The target is DinB, a damage-inducible protein from Desulfovibrionales. The sequence used here may be a single domain: MTPTFATQARANAWANELLYAELTKLSPEQFAQPFGVNFGSILGLANHTILADQAWLQRLSGEGQPVTPDTFAAATDFAALRMMREAEDARIVAFADNLDPARLGEVLHYANLKGEPRSEPFALCLAHFFNHQTFHRGQMHALLGVLGFSPPDLDLIFYLAAQRASAS

Its binding site spans helices bearing histidines, an arginine and nonpolar side chains, along with neighboring loops and strands.

The starting binder is a helical miniprotein of 66 residues: SLFREMMELMAEAQRSGSARLLPLIAAFAFFAEENGISPDGSISDSDEEEIREYARAFREELRKLR

This is the structural model for those sequences.
Amino acid sequence: MTPTFATQARANAWANELLYAELTKLSPEQFAQPFGVNFGSILGLANHTILADQAWLQRLSGEGQPVTPDTFAAATDFAALRMMREAEDARIVAFADNLDPARLGEVLHYANLKGEPRSEPFALCLAHFFNHQTFHRGQMHALLGVLGFSPPDLDLIFYLAAQRASAS
Amino acid sequence: SLFREMMELMAEAQRSGSARLLPLIAAFAFFAEENGISPDGSISDSDEEEIREYARAFREELRKLR
């Protein structure tokens, strides 16, 4: 089996580590500043991606409790955000490392946030899981640029290049 | 429109800086994504009901801050 999902999980964690190192430079006002983007601010985007990761990881693994607005403990400052992001990335890596490849041919059954039953190909849910992170990470990266910061490149290919360099 | 009104409520919620609104912002974002809710798309009756429940929750929390 290709190591694609294990690599994606590690690239995701690597990209978040680099992004969050830049986020340390923001004032609380810059964190909360609304932009005309979906879900408004870097703080909002960061919390949304953590909630979405918790929800999808619970669905994909079948472990833990479904996430709801009443149960999600949003982070209000950077230190809490970073801790939550690091914890979730560690869970994602552990999930990817233990993923049975036979699951890729299965249908995932879950209830959406409204409680409605859904059935989707497991492989597509897993692909969406990583794609969703990349999409919103790109939004936060662009907003850092708008605020005058110079975040590093976070694309998967740069992770692969970094891995090759450290392996020598 | 209902979606536009909701986006305006979310912008107000984010400007408030209130920690109590962050779970609602994150959850509404996730709800909207998983149901394909967008400014240009049609919205089912059940999705409209859910959006109105979120709007009510946002308004309630914002009212407590005033």

Every structure and binding outcome described here is computed rather than measured. Each design edits the baseline, meaning the best binder so far. Residues belong to the binder unless marked as DinB's.

## Four edits across the helices

What happens with methionine in place of Gln14 and Glu50, alanine in place of Leu22, and aspartate in place of Ser46? Predicted affinity decreases.

In the baseline, Gln14 hydrogen-bonds to DinB's Phe39 and Ser41, Leu22 rests against DinB's Leu43 and Thr76, and Ser46 and Glu50 meet DinB's Lys114. The edited binder cannot be placed reliably, and no single edit can be blamed.

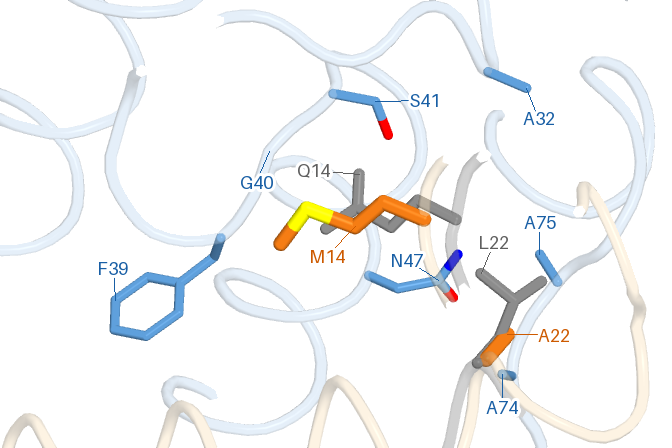
Methionine in place of Gln14 and alanine in place of Leu22, overlaid on the earlier pose near DinB's Phe39 and Ser41, with old side chains gray, new ones orange and target residues blue. Each close-up shows one of several predicted models, with close polar atoms joined by dashes; some don't hold up in repeat predictions, and the text doesn't count them.

## Positions 14 and 29

How does phenylalanine in place of Gln14 fare alongside glycine in place of Ala29? The pair decreases predicted affinity.

On helix 1, Phe14 trades glutamine's hydrogen bonds for packing against DinB's Ala32 and Ser41. On helix 2, Gly29 only grazes DinB's Phe39 and His48, where alanine sat snugly. Met10, Arg15 and Leu22 also lose contacts. Either edit could be responsible.

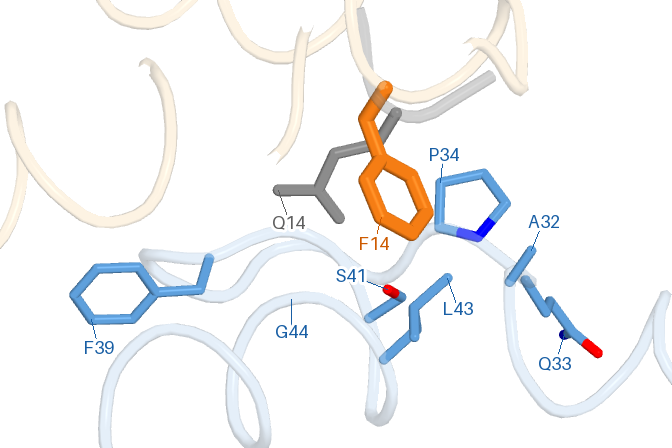
Phenylalanine in place of Gln14, near DinB's Ala32 and Ser41.

## Methionine at 31

What does methionine in place of Phe31 do? Predicted affinity decreases sharply.

Phe31, on helix 2, lies against DinB's Lys114. The new binding arrangement is uncertain, but a flat ring may support lysine's hydrocarbon stem better than a flexible chain does.

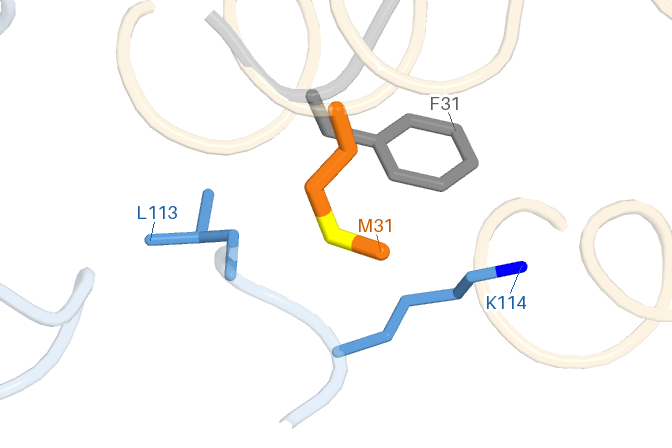
Methionine in place of Phe31, overlaid on the earlier pose beside DinB's Leu113 and Lys114.

## Glutamate at 26

And glutamate in place of Ala26? It brings a large decrease in predicted affinity.

Ala26 tucks helix 2 against DinB's Asn47, Leu51 and Phe72, while its backbone hydrogen-bonds to DinB's His48. Glutamate is probably too large, or too costly to bury, in this partly nonpolar spot.

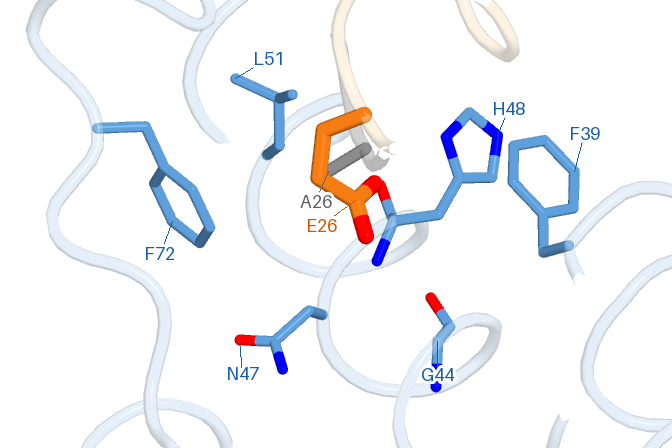
Glutamate in place of Ala26, among DinB's Asn47, His48, Leu51 and Phe72.

## Alanine at 34

What follows from alanine in place of Glu34? Predicted affinity decreases steeply.

From helix 2, Glu34 forms a salt bridge with DinB's Arg59, touches its Asn112 and hydrogen-bonds to its Leu113 backbone. Alanine can make neither polar interaction, which likely explains why no dependable complex emerges.

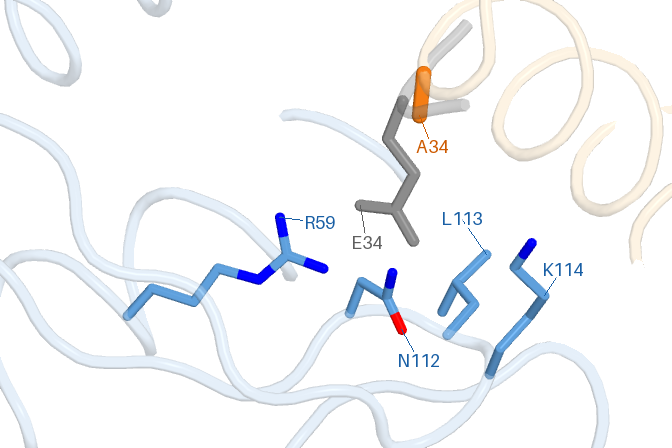
Alanine in place of Glu34, facing DinB's Arg59, Asn112 and Leu113.

## Glutamate at 30

How does the site respond to glutamate in place of Phe30? Predicted affinity decreases greatly.

Phe30 reaches from helix 2 into a largely hydrophobic patch that includes DinB's Leu51, Ala52, Trp56 and Leu113. A carboxylate would presumably shed water there with little in return, even with DinB's Arg59 nearby.

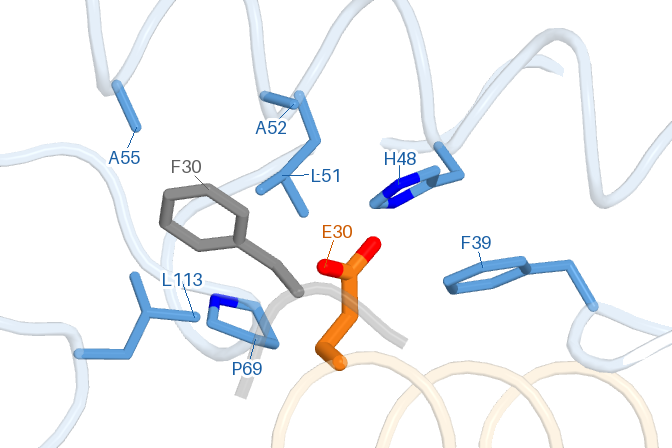
Glutamate in place of Phe30, near DinB's Leu51, Ala52 and Leu113.

## Positions 33 and 50

What about glutamine in place of Glu33, with isoleucine in place of Glu50? Together they decrease predicted affinity by a wide margin.

Glu33 hydrogen-bonds to DinB's His48, His132 and His136, and a neutral amide may suit that cluster poorly. However, Glu50 on helix 3 touches DinB's Lys114, so its replacement could also contribute.

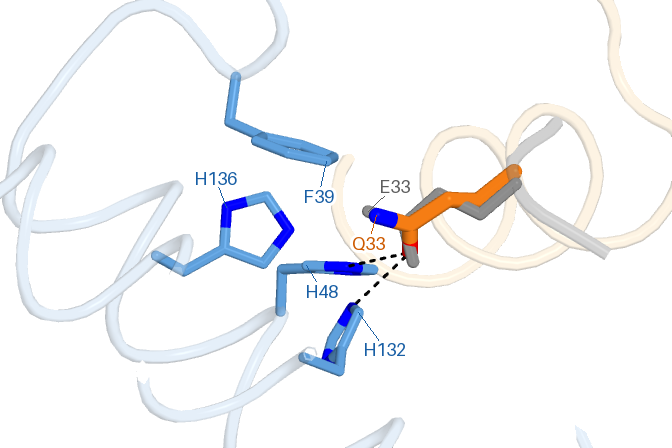
Glutamine in place of Glu33, beside DinB's His48, His132 and His136.

## Positions 14 and 22

Where do tyrosine in place of Gln14 and lysine in place of Leu22 lead? To a large decrease in predicted affinity.

Tyrosine may disrupt glutamine's hydrogen bonds, while lysine brings charge to a nonpolar contact with DinB's Leu43. Without a trustworthy structure, both explanations remain guesses.

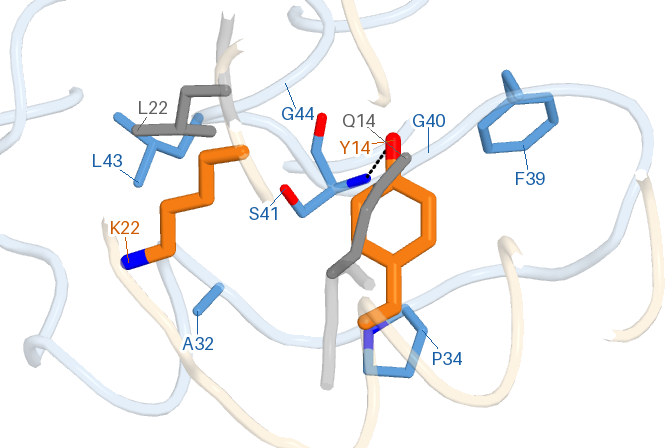
Tyrosine in place of Gln14 and lysine in place of Leu22, near DinB's Ser41 and Leu43.

## Arginine at 34

What is the effect of arginine in place of Glu34? Predicted affinity decreases sharply.

The salt-bridge partner of DinB's Arg59 becomes another positive charge. Repulsion is plausible, and arginine's side chain cannot accept a hydrogen bond from DinB's Leu113 backbone.

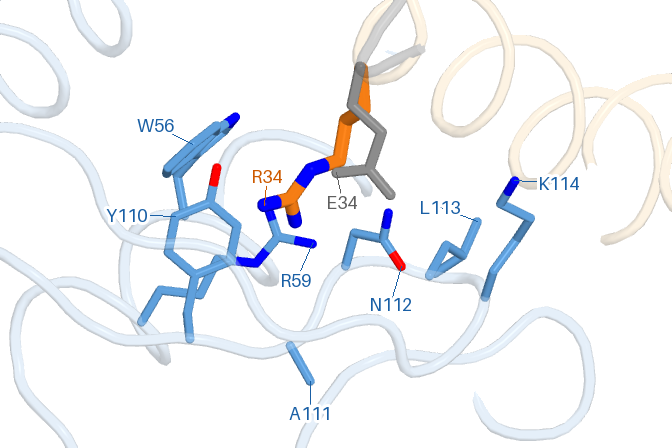
Arginine in place of Glu34, overlaid on the earlier pose near DinB's Arg59 and Leu113.

## Methionine at 29

How does methionine in place of Ala29 fare? Predicted affinity increases, and this design becomes the baseline.

Alanine touched DinB's Phe39 and His48, whereas methionine keeps only the histidine contact. On helix 1, Met7 now meets DinB's Val37, Met10 leaves DinB's Phe39, and Gln14 loses hydrogen bonds to DinB's Phe39 and Ser41. The longer side chain may fill space better, though the contacts alone do not explain the gain.

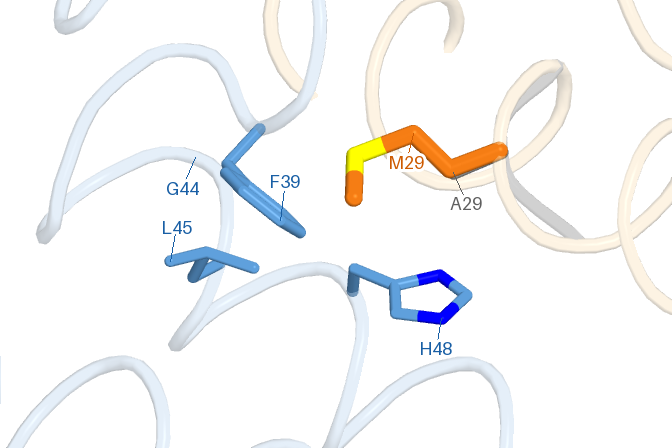
Methionine in place of Ala29, beside DinB's Phe39 and His48.

## Positions 23, 27, 30 and 46

What comes of leucine in place of Pro23, tyrosine in place of Ala27, lysine in place of Phe30 and asparagine in place of Ser46? A steep decrease in predicted affinity follows.

Lysine puts charge in the hydrophobic patch, as glutamate did. Larger residues at 23 and 27 might also crowd DinB's Ala74 and Pro69, and Ser46's hydrogen bonds to DinB's Lys114 and Glu116 are at risk. These effects cannot be separated.

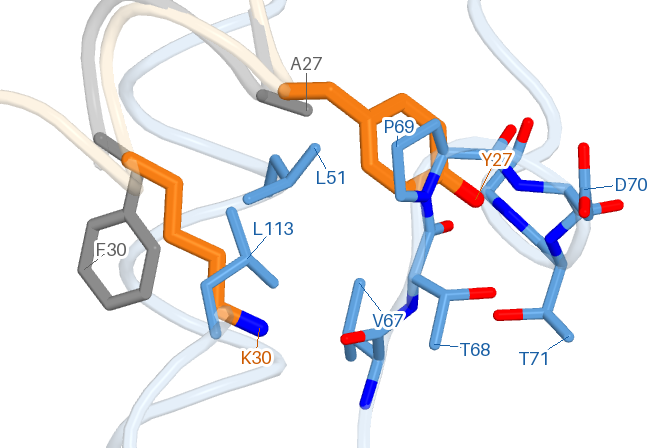
Lysine in place of Phe30 and tyrosine in place of Ala27, overlaid on the earlier pose near DinB's Leu51 and Pro69.

## Positions 15, 27, 34 and 47

What if we put leucine in place of Arg15, glycine in place of Ala27, aspartate in place of Glu34 and threonine in place of Asp47? Predicted affinity decreases greatly.

Aspartate keeps the charge but may be too short to reach both Arg59 and Leu113 on DinB. Threonine cannot keep Asp47's salt bridge to DinB's Lys114, and the other edits alter residues resting on DinB's Pro34 and Pro69. Any could matter.

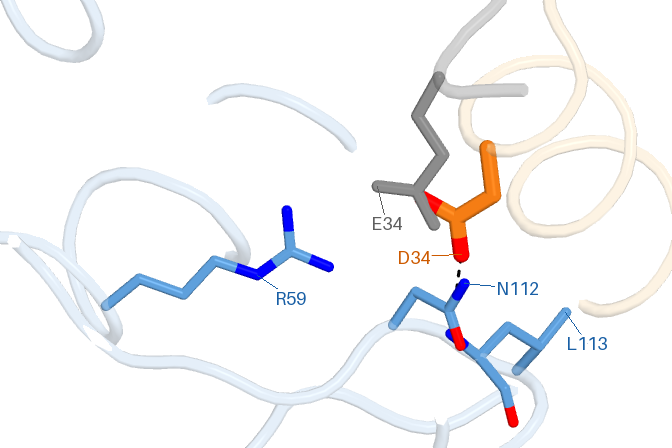
Aspartate in place of Glu34, near DinB's Arg59, Asn112 and Leu113.

## Positions 11 and 30

What do aspartate in place of Ala11 and leucine in place of Phe30 do? They increase predicted affinity, and both join Met29 in the baseline.

Position 11 has no consistent contact before or after. Leu30 retains DinB's Leu51, Ala52 and Leu113 but gives up the ring's other partners, and Ala26 loses its contact with DinB's Asn47. A compact hydrophobic side chain may fit more comfortably, although Asp11 could contribute indirectly.

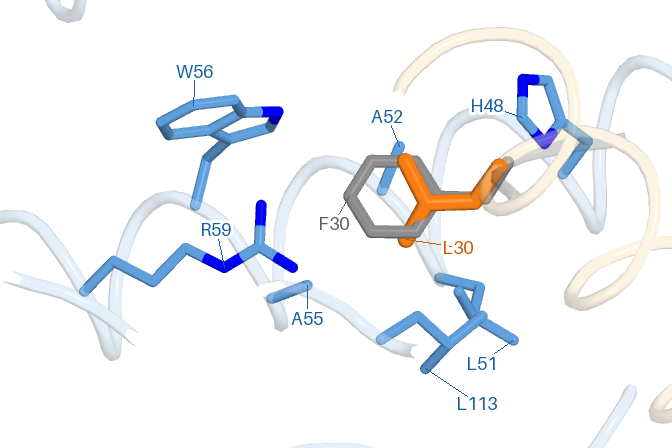
Leucine in place of Phe30, among DinB's Leu51, Ala52 and Leu113.

## Positions 22 and 54

How about phenylalanine in place of Leu22 and arginine in place of Tyr54? The result is a large decrease in predicted affinity.

Leu22 sits against DinB's Leu43, Ala74 and Thr76, where a rigid ring may not fit. Tyr54, on helix 3, only brushes DinB's Leu113, but replacing it could disturb the binder's own fold.

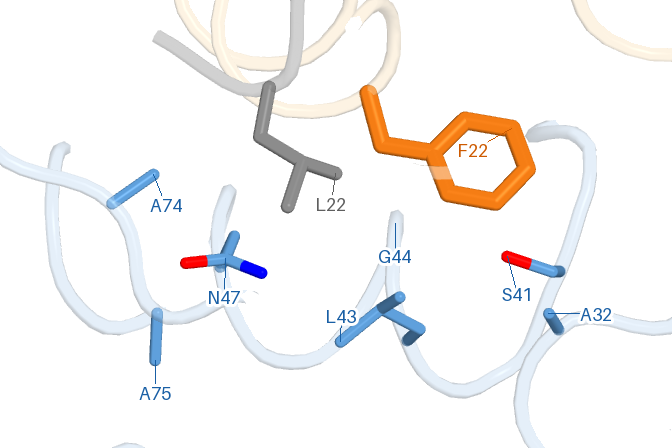
Phenylalanine in place of Leu22, near DinB's Leu43 and Ala74.

## Positions 14, 19, 23 and 42

What happens with phenylalanine in place of Gln14, lysine in place of Ala19, alanine in place of Pro23 and glutamate in place of Ser42? Predicted affinity increases, and all four edits enter the baseline.

Gln14 touched only DinB's Gly40, while Phe14 also covers its Ala32, Ser41 and Gly44. Lys19 keeps alanine's contact with DinB's Thr76, position 23 shifts from DinB's Pro69 and Ala74 to its Phe72, and loop position 42 still has no lasting contact. Elsewhere, Asp11 meets DinB's Pro34, and Arg20 gains a salt bridge to DinB's Asp70 and a hydrogen bond to its Pro69 backbone.

Phe14 earlier accompanied a decrease, when paired with Gly29. With Met29, glutamine's hydrogen bonds are already gone, so replacing it may cost less. Still, no edit here can take sole credit.

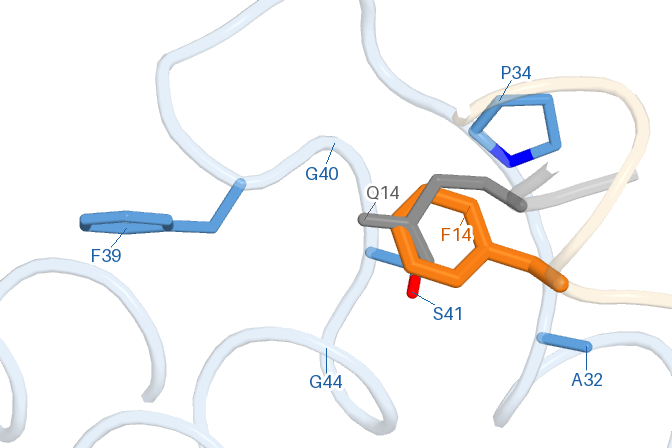
Phenylalanine in place of Gln14, beside DinB's Ala32, Gly40, Ser41 and Gly44.

## Positions 7 and 34

And threonine in place of Met7, with tryptophan in place of Glu34? Predicted affinity decreases sharply, so the baseline stands.

Tryptophan cannot form the salt bridge to DinB's Arg59, and the result matches the other replacements of Glu34. Threonine may also fall short of DinB's Val37, which Met7 reaches.

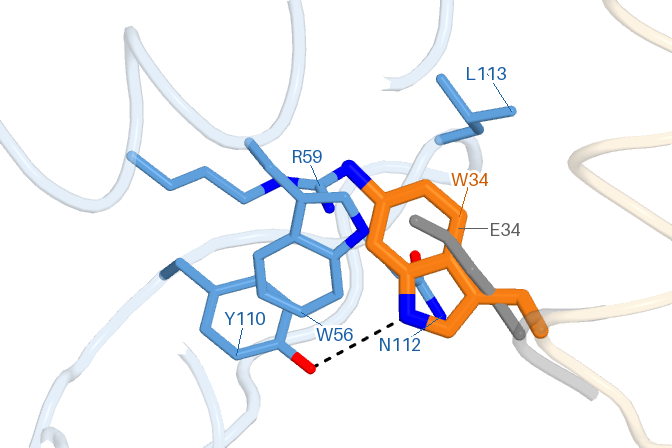
Tryptophan in place of Glu34, near DinB's Trp56, Arg59 and Leu113.

## What DinB wants from a binder

The best design carries Asp11, Phe14, Lys19, Ala23, Met29, Leu30 and Glu42. Its predicted affinity is far above the starting binder's, and its interface is modelled with confidence.

Its sequence is: SLFREMMELMDEAFRSGSKRLLALIAAFMLFAEENGISPDGEISDSDEEEIREYARAFREELRKLR

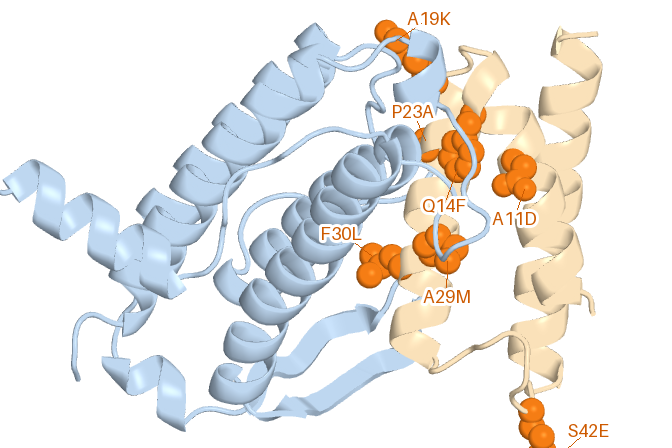
The final complex, with DinB pale blue, the binder pale orange and side chains that differ from the start as orange spheres.

The predictions favor an interface carried by helix 2. They prefer glutamate at 34 for DinB's Arg59 and Leu113 backbone, small alanine at 26, methionine at 29, a hydrophobic residue such as leucine at 30, and phenylalanine at 31 against DinB's Lys114.

Combined edits give more tentative support to Glu33 at DinB's histidine cluster, Leu22, small residues at 23 and 27, Phe14 alongside Met29, and the helix 3 residues Ser46, Asp47 and Glu50 around DinB's Lys114. The predictions argue against charge at 26 or 30, and against giving up Glu34.